User: The target is a tetratricopeptide TPR_2 repeat protein from Pseudanabaena sp. ABRG5-3, possibly one domain of it: MYFYLNPQPSYALPQQSPTLISSLDAAALYARGVQKQRKGDFKGAIADYTASIRLNPKNADAYFNRGFVNRIRELGGNL

The starting binder is a nanobody: DVQLVESGGGLVHPGGSLRLSCAASGRYTNFLLMGWFRQAPGKDREFVAAIRPIDGSTYYADSVQGRFTISRDNDKNSVYLQMNSLKPEDTAVYYCAASNVLTGYRRPSDYDYWGRGTQVTVSS

In silico complex, binder last:
């Protein structure tokens, strides 16, 4: 079962979420990217940082962390 | 494979100065965050100072603001802590720390790499 119990079925309508909701999603993605980076899941970290940046482009740390992970992959992890 | 080595600790009278150095070696030493922590006997490791090499931003604990200065060389493999107007309360083992992930700068958990420490003793 892959749906959420809400008063309104969000699957039927495009969600034009307020900035606060988007910022919360961005923060969660950022935190997950950090966890993935520390576990060595660099592809997953880049994906999460990129998604976080799309939702909150003002988080400079997400750009710096993603940049660092990209550099590691270029120098030691060319797969 | 990252190694941080502190040097420059020692004995000094109150009001004196010391300059700590931290040399980084290893494959990926272009860190996003470098800093200094200290630990007195029986106390938790506490934040002293941090620097973000990419933009040069510096941060200090309130207890050292105005007396200590963190800096780094252009080679970006070394960080320094200039400690002026030293007090007996500054007596501690000082640790160099670094991170390749930005999560904050004040907590030991914000840093992934640690040196072995260098003793600073300020005797009255």
């Amino acid at each position: 079962m892959y749906f959420y119990l809400n008063p309104q079925p969000s699957y039927a309508l495009p969600q034009q979420s307020p900035t606060l909701i988007s910022s919360l999603d961005a923060a969660a993605l950022y935190a997950r990217g950090v966890q993935k980076q520390r576990k060595g899941d660099f592809k997953g970290a880049i994906a999460d940082y990129t998604a976080s940046i799309r939702l909150n482009p003002k988080n400079a740390d997400a750009y710096f962390n993603r940049g660092f992970v990209n550099r590691i992959r270029e120098l030691g992890g060319n797969l | 494979d990252v190694q941080l080595v502190e040097s420059g600790g020692g004995l000094v009278h109150p009001g004196g100065s010391l300059r700590l150095s931290c040399a980084a070696s290893g494959r990926y030493t272009n860190f996003l965050l470098m800093g200094w922590f200290r630990q007195a006997p029986g106390k938790d490791r506490e934040f002293v100072a941090a620097i973000r090499p990419i933009d040069g931003s510096t941060y200090y604990a309130d207890s050292v603001q105005g007396r200590f200065t963190i800096s780094r060389d252009n080679d970006k493999n070394s960080v320094y802590l200039q400690m002026n107007s030293l007090k007996p309360e500054d007596t501690a083992v000082y640790y160099c720390a670094a991170s390749n992930v930005l999560t904050g700068y004040r907590r030991p958990s914000d840093y992934d790499y640690w040196g072995r420490g260098t003793q600073v003793t300020v005797s009255s």

What is the site like?

Reply: It is mostly helical. The target offers aromatic Tyr30, Tyr49, Phe64 and Phe68, aliphatic Ala31, Val34, Ile72, Leu75 and Leu79, and polar or charged Gln37, Arg38, Asp61 and Asn65. Numbering is sequential along each chain, not an antibody scheme. All structures and binding outcomes here are computed, with no measurements behind them.

User: What would you expect from Thr29→His in the binder's CDR1?

Reply: Expect roughly unchanged binding. Neither version settles into a reliable pose, so there are no contacts to compare. The starting design remains the running best.

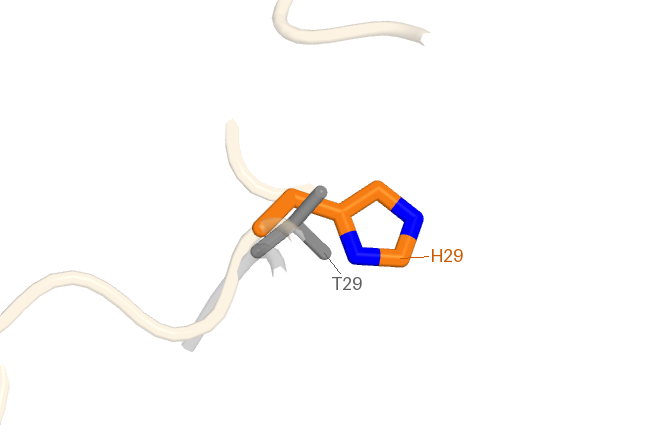
Thr29→His, with the old side chain gray and the new one orange; target residues, blue in close-ups, are too distant to appear here. In every panel, a dashed line is a polar contact in that particular model; the discussion ignores those that don't recur across predictions.

User: Would swapping the running best for the Arg52→Lys variant improve our hit?

Reply: Yes, a predicted improvement, and it carries forward. A defined pose emerges, with Lys52 in CDR2 forming a salt bridge to target Asp61. Both side chains are positive, so lysine's smaller charged group may simply fit better.

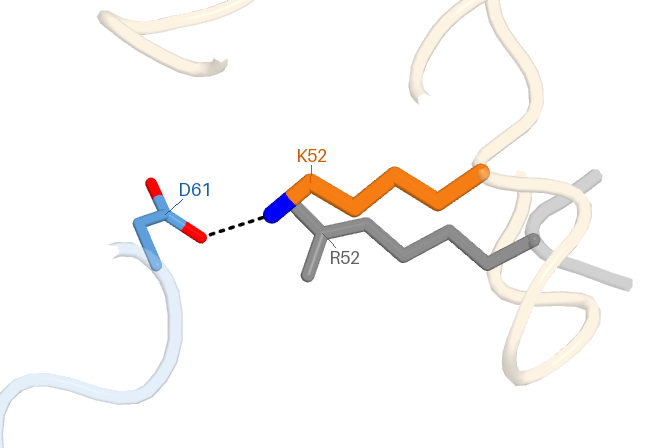
Arg52→Lys, with target Asp61.

User: How would Tyr28→Phe + Asn30→Gly change engagement with the target?

Reply: Predicted engagement stays about the same, so neither substitution is kept. In CDR1, Tyr28 lies against target Ile72 and Leu79, whereas Phe28 finds no lasting contact. Residue 30 only grazes target Phe68 either way. Binder Leu32 gains contact with target Asn65, perhaps offsetting the loss.

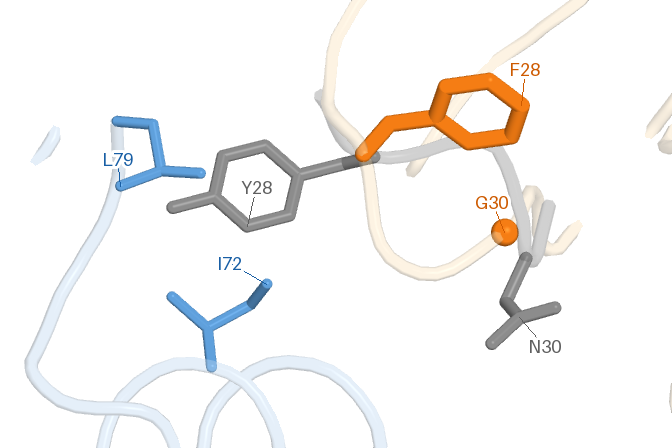
Tyr28→Phe + Asn30→Gly, with target Ile72 and Leu79.

User: What would you expect from Leu102→Gln in CDR3?

Reply: Expect much weaker binding. Leu102 rests against target Asp61 and Phe64 while its backbone hydrogen-bonds to target Tyr30 and Asn65. Glutamine leaves no dependable pose, suggesting that a nonpolar side chain helps seat this backbone. Leucine stays.

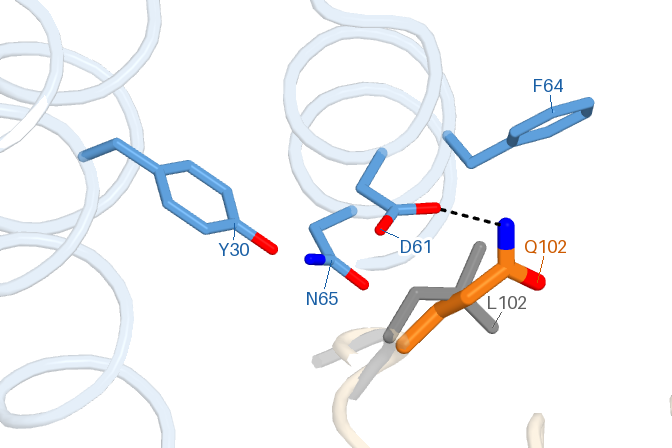
Leu102→Gln, with target Tyr30, Asp61, Phe64 and Asn65.

User: Would switching to Tyr28→Phe + Leu102→Phe improve our hit?

Reply: No, a large predicted setback, and both are dropped. The pose becomes uncertain, and with it the contacts that Tyr28 and Leu102 provide. A ring at 102 may be too bulky beside target Asp61 and Phe64, though this round doesn't separate the substitutions.

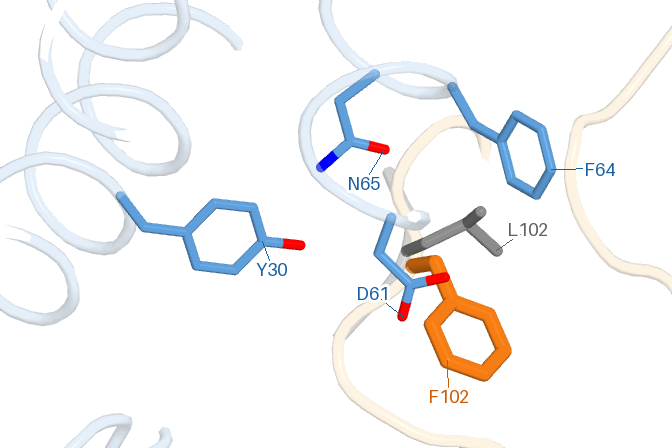
Leu102→Phe laid onto the earlier design's pose, with target Tyr30, Asp61, Phe64 and Asn65.

User: How would Asn100→Phe change engagement?

Reply: It strengthens predicted engagement and joins Lys52 in the running best. This CDR3 position keeps its backbone hydrogen bond to target Gln37 and its contact with Phe68, and now reaches Leu79. The ring plausibly suits those hydrophobic neighbours better than an amide. Binder Tyr28 also picks up target Leu75, and binder Val101 meets target Arg38.

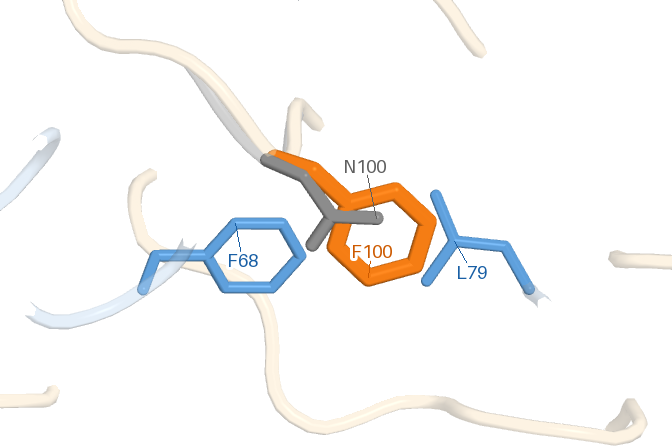
Asn100→Phe, with target Phe68 and Leu79.

User: What would you expect from Tyr28→Phe + Leu102→Thr?

Reply: Expect much weaker binding, so neither is kept. In the running best, Tyr28 covers target Phe68, Ile72, Leu75 and Leu79, and Leu102 meets target Asp61 and Phe64. The variant cannot be placed reliably. Threonine may be too small and polar, but losing tyrosine's hydroxyl could also contribute.

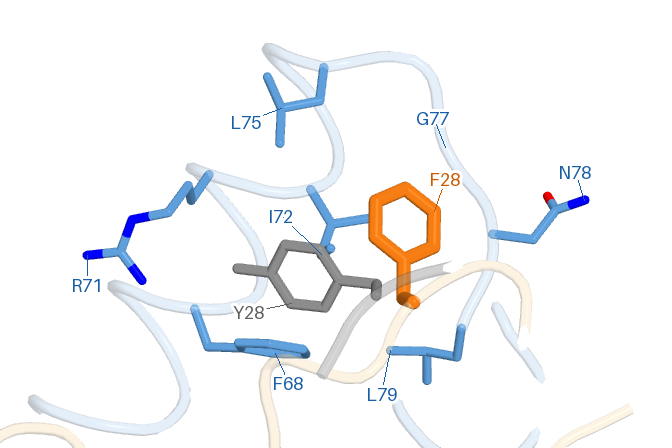
Tyr28→Phe, with target residues including Phe68, Ile72, Leu75 and Leu79.

User: Would Thr29→His improve the current running best?

Reply: No, a large predicted setback, so threonine stays. Neither residue holds a contact with the target, but neighbouring binder Tyr28 loses target Leu75. A loop shift is possible, though the contacts hardly explain so large a drop.

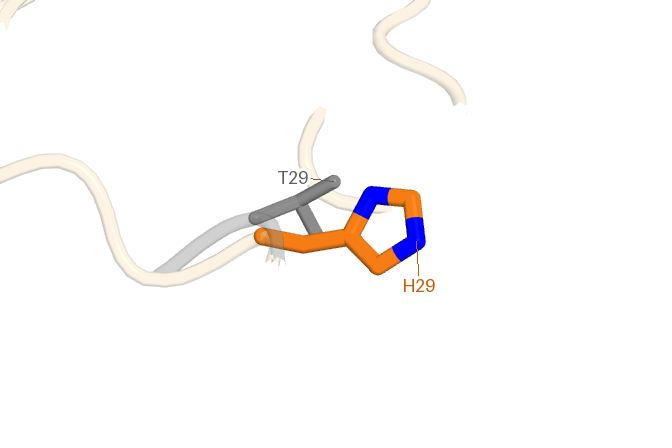
Thr29→His, with no target residue near enough to draw.

User: How would Asp55→Gln + Val101→Tyr change engagement?

Reply: It greatly weakens predicted engagement, and both are discarded. Binder residue 55 still touches target Phe64. Tyr101 keeps valine's contacts with target Val34, Gln37 and Arg38 and adds a hydrogen bond to Arg38, but binder Leu102 loses target Phe64. The larger ring may displace its neighbour, although neither substitution is isolated.

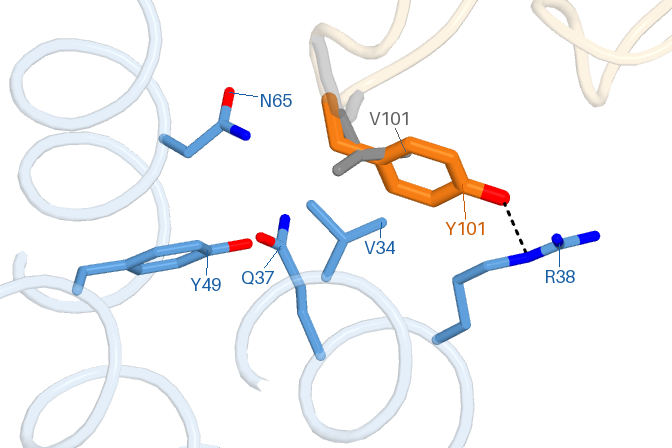
Val101→Tyr, with target Val34, Gln37, Arg38, Tyr49 and Asn65.

User: What would you expect from Ile54→His in CDR2?

Reply: Expect weaker binding. Both side chains lean on target Phe64, but with histidine, binder Val101 loses target Arg38. The more polar ring may be a poorer partner for Phe64. Isoleucine stays.

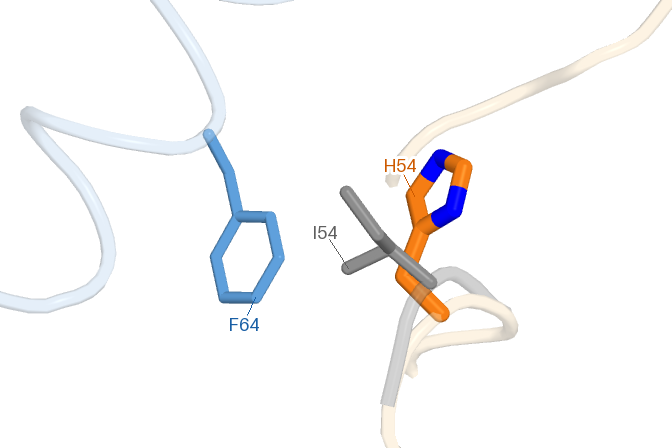
Ile54→His, with target Phe64.

User: Would switching to Tyr28→Leu + Phe100→Gln improve our hit?

Reply: No, a large predicted setback, and neither carries forward. Leu28 gives up tyrosine's hold on target Phe68, Ile72, Leu75 and Leu79. Gln100 retains the backbone bond to target Gln37 and contact with Phe68, but misses Leu79. Uncovering this hydrophobic patch probably accounts for their joint cost.

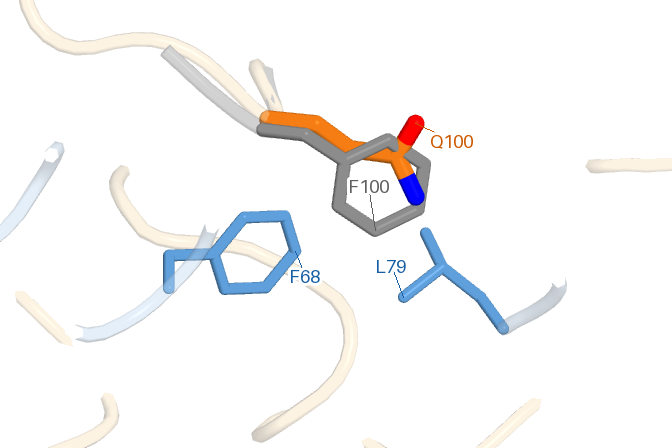
Phe100→Gln, with target Phe68 and Leu79.

User: How would Phe100→Met change engagement?

Reply: It sharply weakens predicted engagement, so Phe100 stays. Phenylalanine spans target Phe68 and Leu79, while methionine yields no trustworthy pose. Hydrophobicity alone seems insufficient, and the flat, rigid shape may matter.

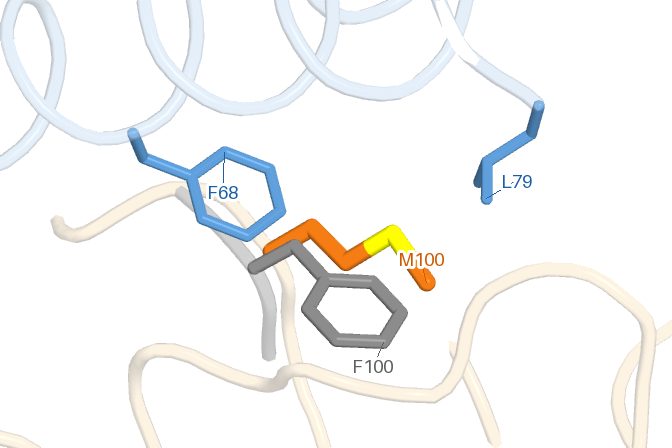
Phe100→Met, with target Phe68 and Leu79.

User: What would you expect from Leu33→Asn + Asp55→Gly?

Reply: Expect weaker binding, so both are dropped. Gly55 loses aspartate's contact with target Phe64, which Asn33, unlike leucine, just brushes. Binder Phe31 and Pro53 gain target Phe68 and Phe64 respectively, but binder Tyr28 and Leu32 leave Phe68, and binder Phe100 loses its backbone bond to target Gln37. The rearrangement apparently costs more than it returns.

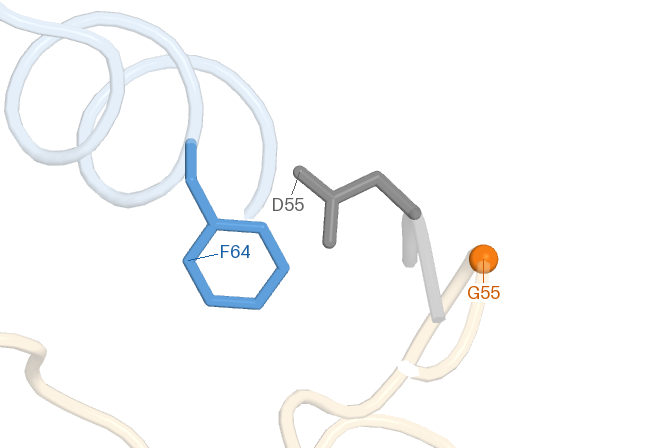
Asp55→Gly, with target Phe64.

User: Would swapping in Phe100→Trp improve our hit?

Reply: No, a predicted setback, and phenylalanine remains. Tryptophan keeps the backbone bond to target Gln37 and the contacts with Phe68 and Leu79, so the contacts don't explain the result. Its extra bulk may fit less comfortably.

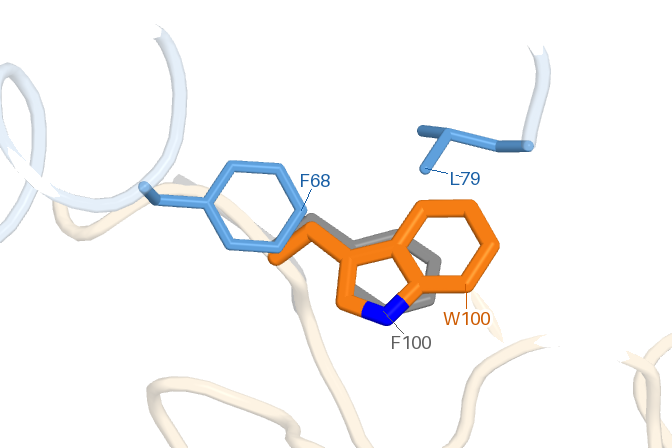
Phe100→Trp, with target Phe68 and Leu79.

User: How would Leu32→Tyr in CDR1 change engagement?

Reply: It greatly weakens predicted engagement. Leu32 nestles against target Asn65 and Phe68, and with tyrosine the binder has no settled pose. The space may not accommodate a long ring with a polar tip. Leucine stays.

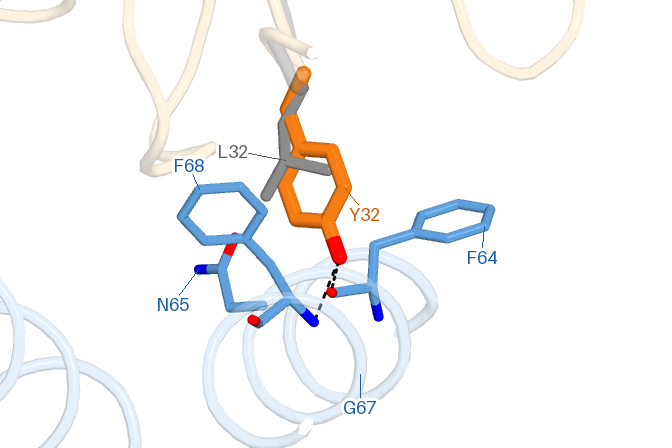
Leu32→Tyr, with target Phe64, Asn65, Gly67 and Phe68.

User: What would you expect from Leu102→Ile + Thr103→Tyr?

Reply: Expect much stronger binding, and both enter the running best. Ile102 preserves the backbone bonds to target Tyr30 and Asn65 and the contacts with Asp61 and Phe64. Where Thr103 meets only target Val34, Tyr103 also covers target Tyr30 and Ala31. Binder Asp110 gains a backbone hydrogen bond to target Arg38. Broader nonpolar coverage is a plausible cause, but neither substitution can take sole credit.

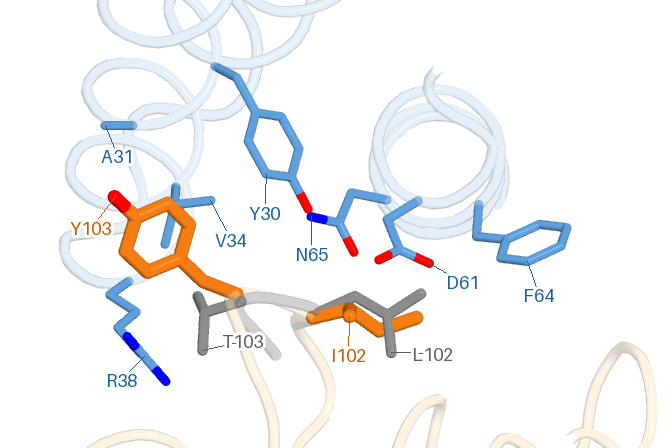
Leu102→Ile + Thr103→Tyr, with target residues including Tyr30, Ala31, Val34, Asp61 and Phe64.

User: Would switching to Tyr103→Phe improve our hit?

Reply: No, it is predicted to be a lateral change, so tyrosine stays. Phenylalanine covers the same target Tyr30, Ala31 and Val34, suggesting that the hydroxyl adds little here.

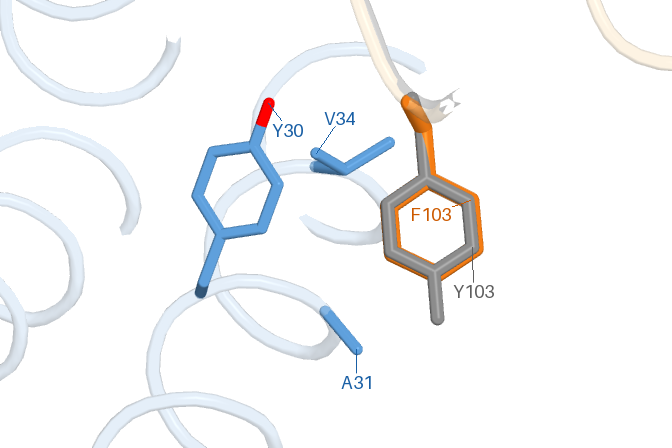
Tyr103→Phe, with target Tyr30, Ala31 and Val34.

User: How would Val101→Gly change engagement?

Reply: It greatly weakens predicted engagement, so valine stays. Val101 sits against target Val34, Gln37 and Arg38, whereas glycine only skims Gln37 and Asn65. Binder Tyr103 trades target Tyr30 and Ala31 for Arg38, binder Ser109 takes over Asp110's backbone bond to that arginine, and binder Leu32 gains target Phe64. Valine's side chain may help hold CDR3 in position.

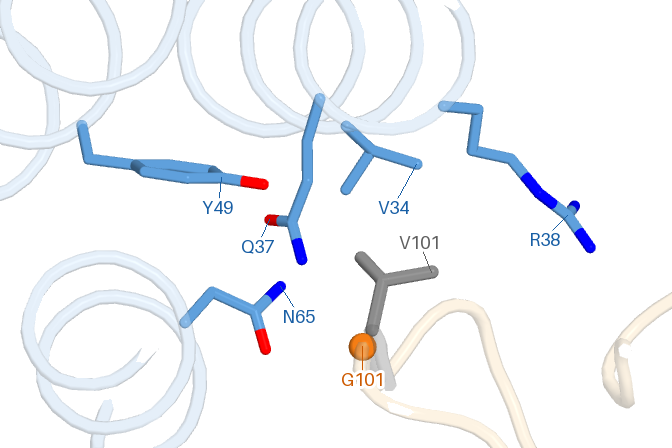
Val101→Gly, with target Val34, Gln37, Arg38, Tyr49 and Asn65.

User: Which design comes out best overall?

Reply: The one carrying Arg52→Lys + Asn100→Phe + Leu102→Ile + Thr103→Tyr. It has a confidently modelled interface and is predicted to bind far better than the start. Its sequence is: DVQLVESGGGLVHPGGSLRLSCAASGRYTNFLLMGWFRQAPGKDREFVAAIKPIDGSTYYADSVQGRFTISRDNDKNSVYLQMNSLKPEDTAVYYCAASFVIYGYRRPSDYDYWGRGTQVTVSS

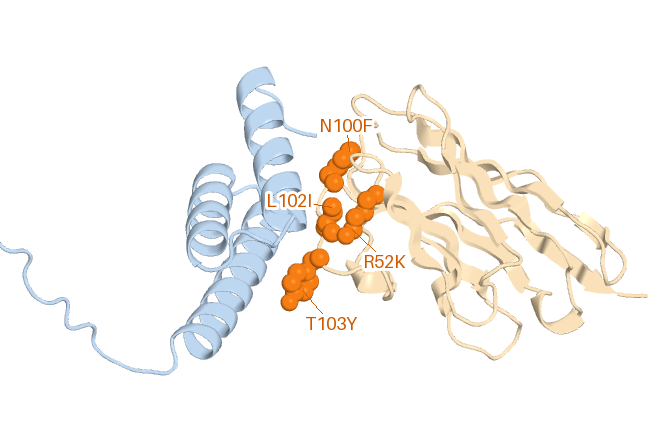
The whole final complex, with the target pale blue, the binder pale orange and side chains that differ from the start as orange spheres.

User: What does this target want from a binder?

Reply: The predictions favor a closely fitted, hydrophobic CDR3 whose backbone hydrogen-bonds to target Tyr30, Gln37 and Asn65. That means phenylalanine at 100 against target Phe68 and Leu79, compact valine at 101, isoleucine or leucine at 102 beside target Phe64, and tyrosine or phenylalanine at 103 over target Tyr30, Ala31 and Val34.

Around that core, they favor binder Tyr28 and Leu32 on the target's Phe68 patch, and binder Ile54 and Asp55 beside target Phe64. Salt bridges link binder Lys52 to target Asp61 and binder Asp112 to target Arg38.

In the binder, they disfavor glutamine at 102, glycine at 101, methionine or tryptophan at 100, tyrosine at 32, and histidine at 54 or, once the interface forms, at 29. Paired substitutions also cast doubt on threonine or phenylalanine at 102 and tyrosine at 101. Shape appears to matter as much as hydrophobicity on this surface.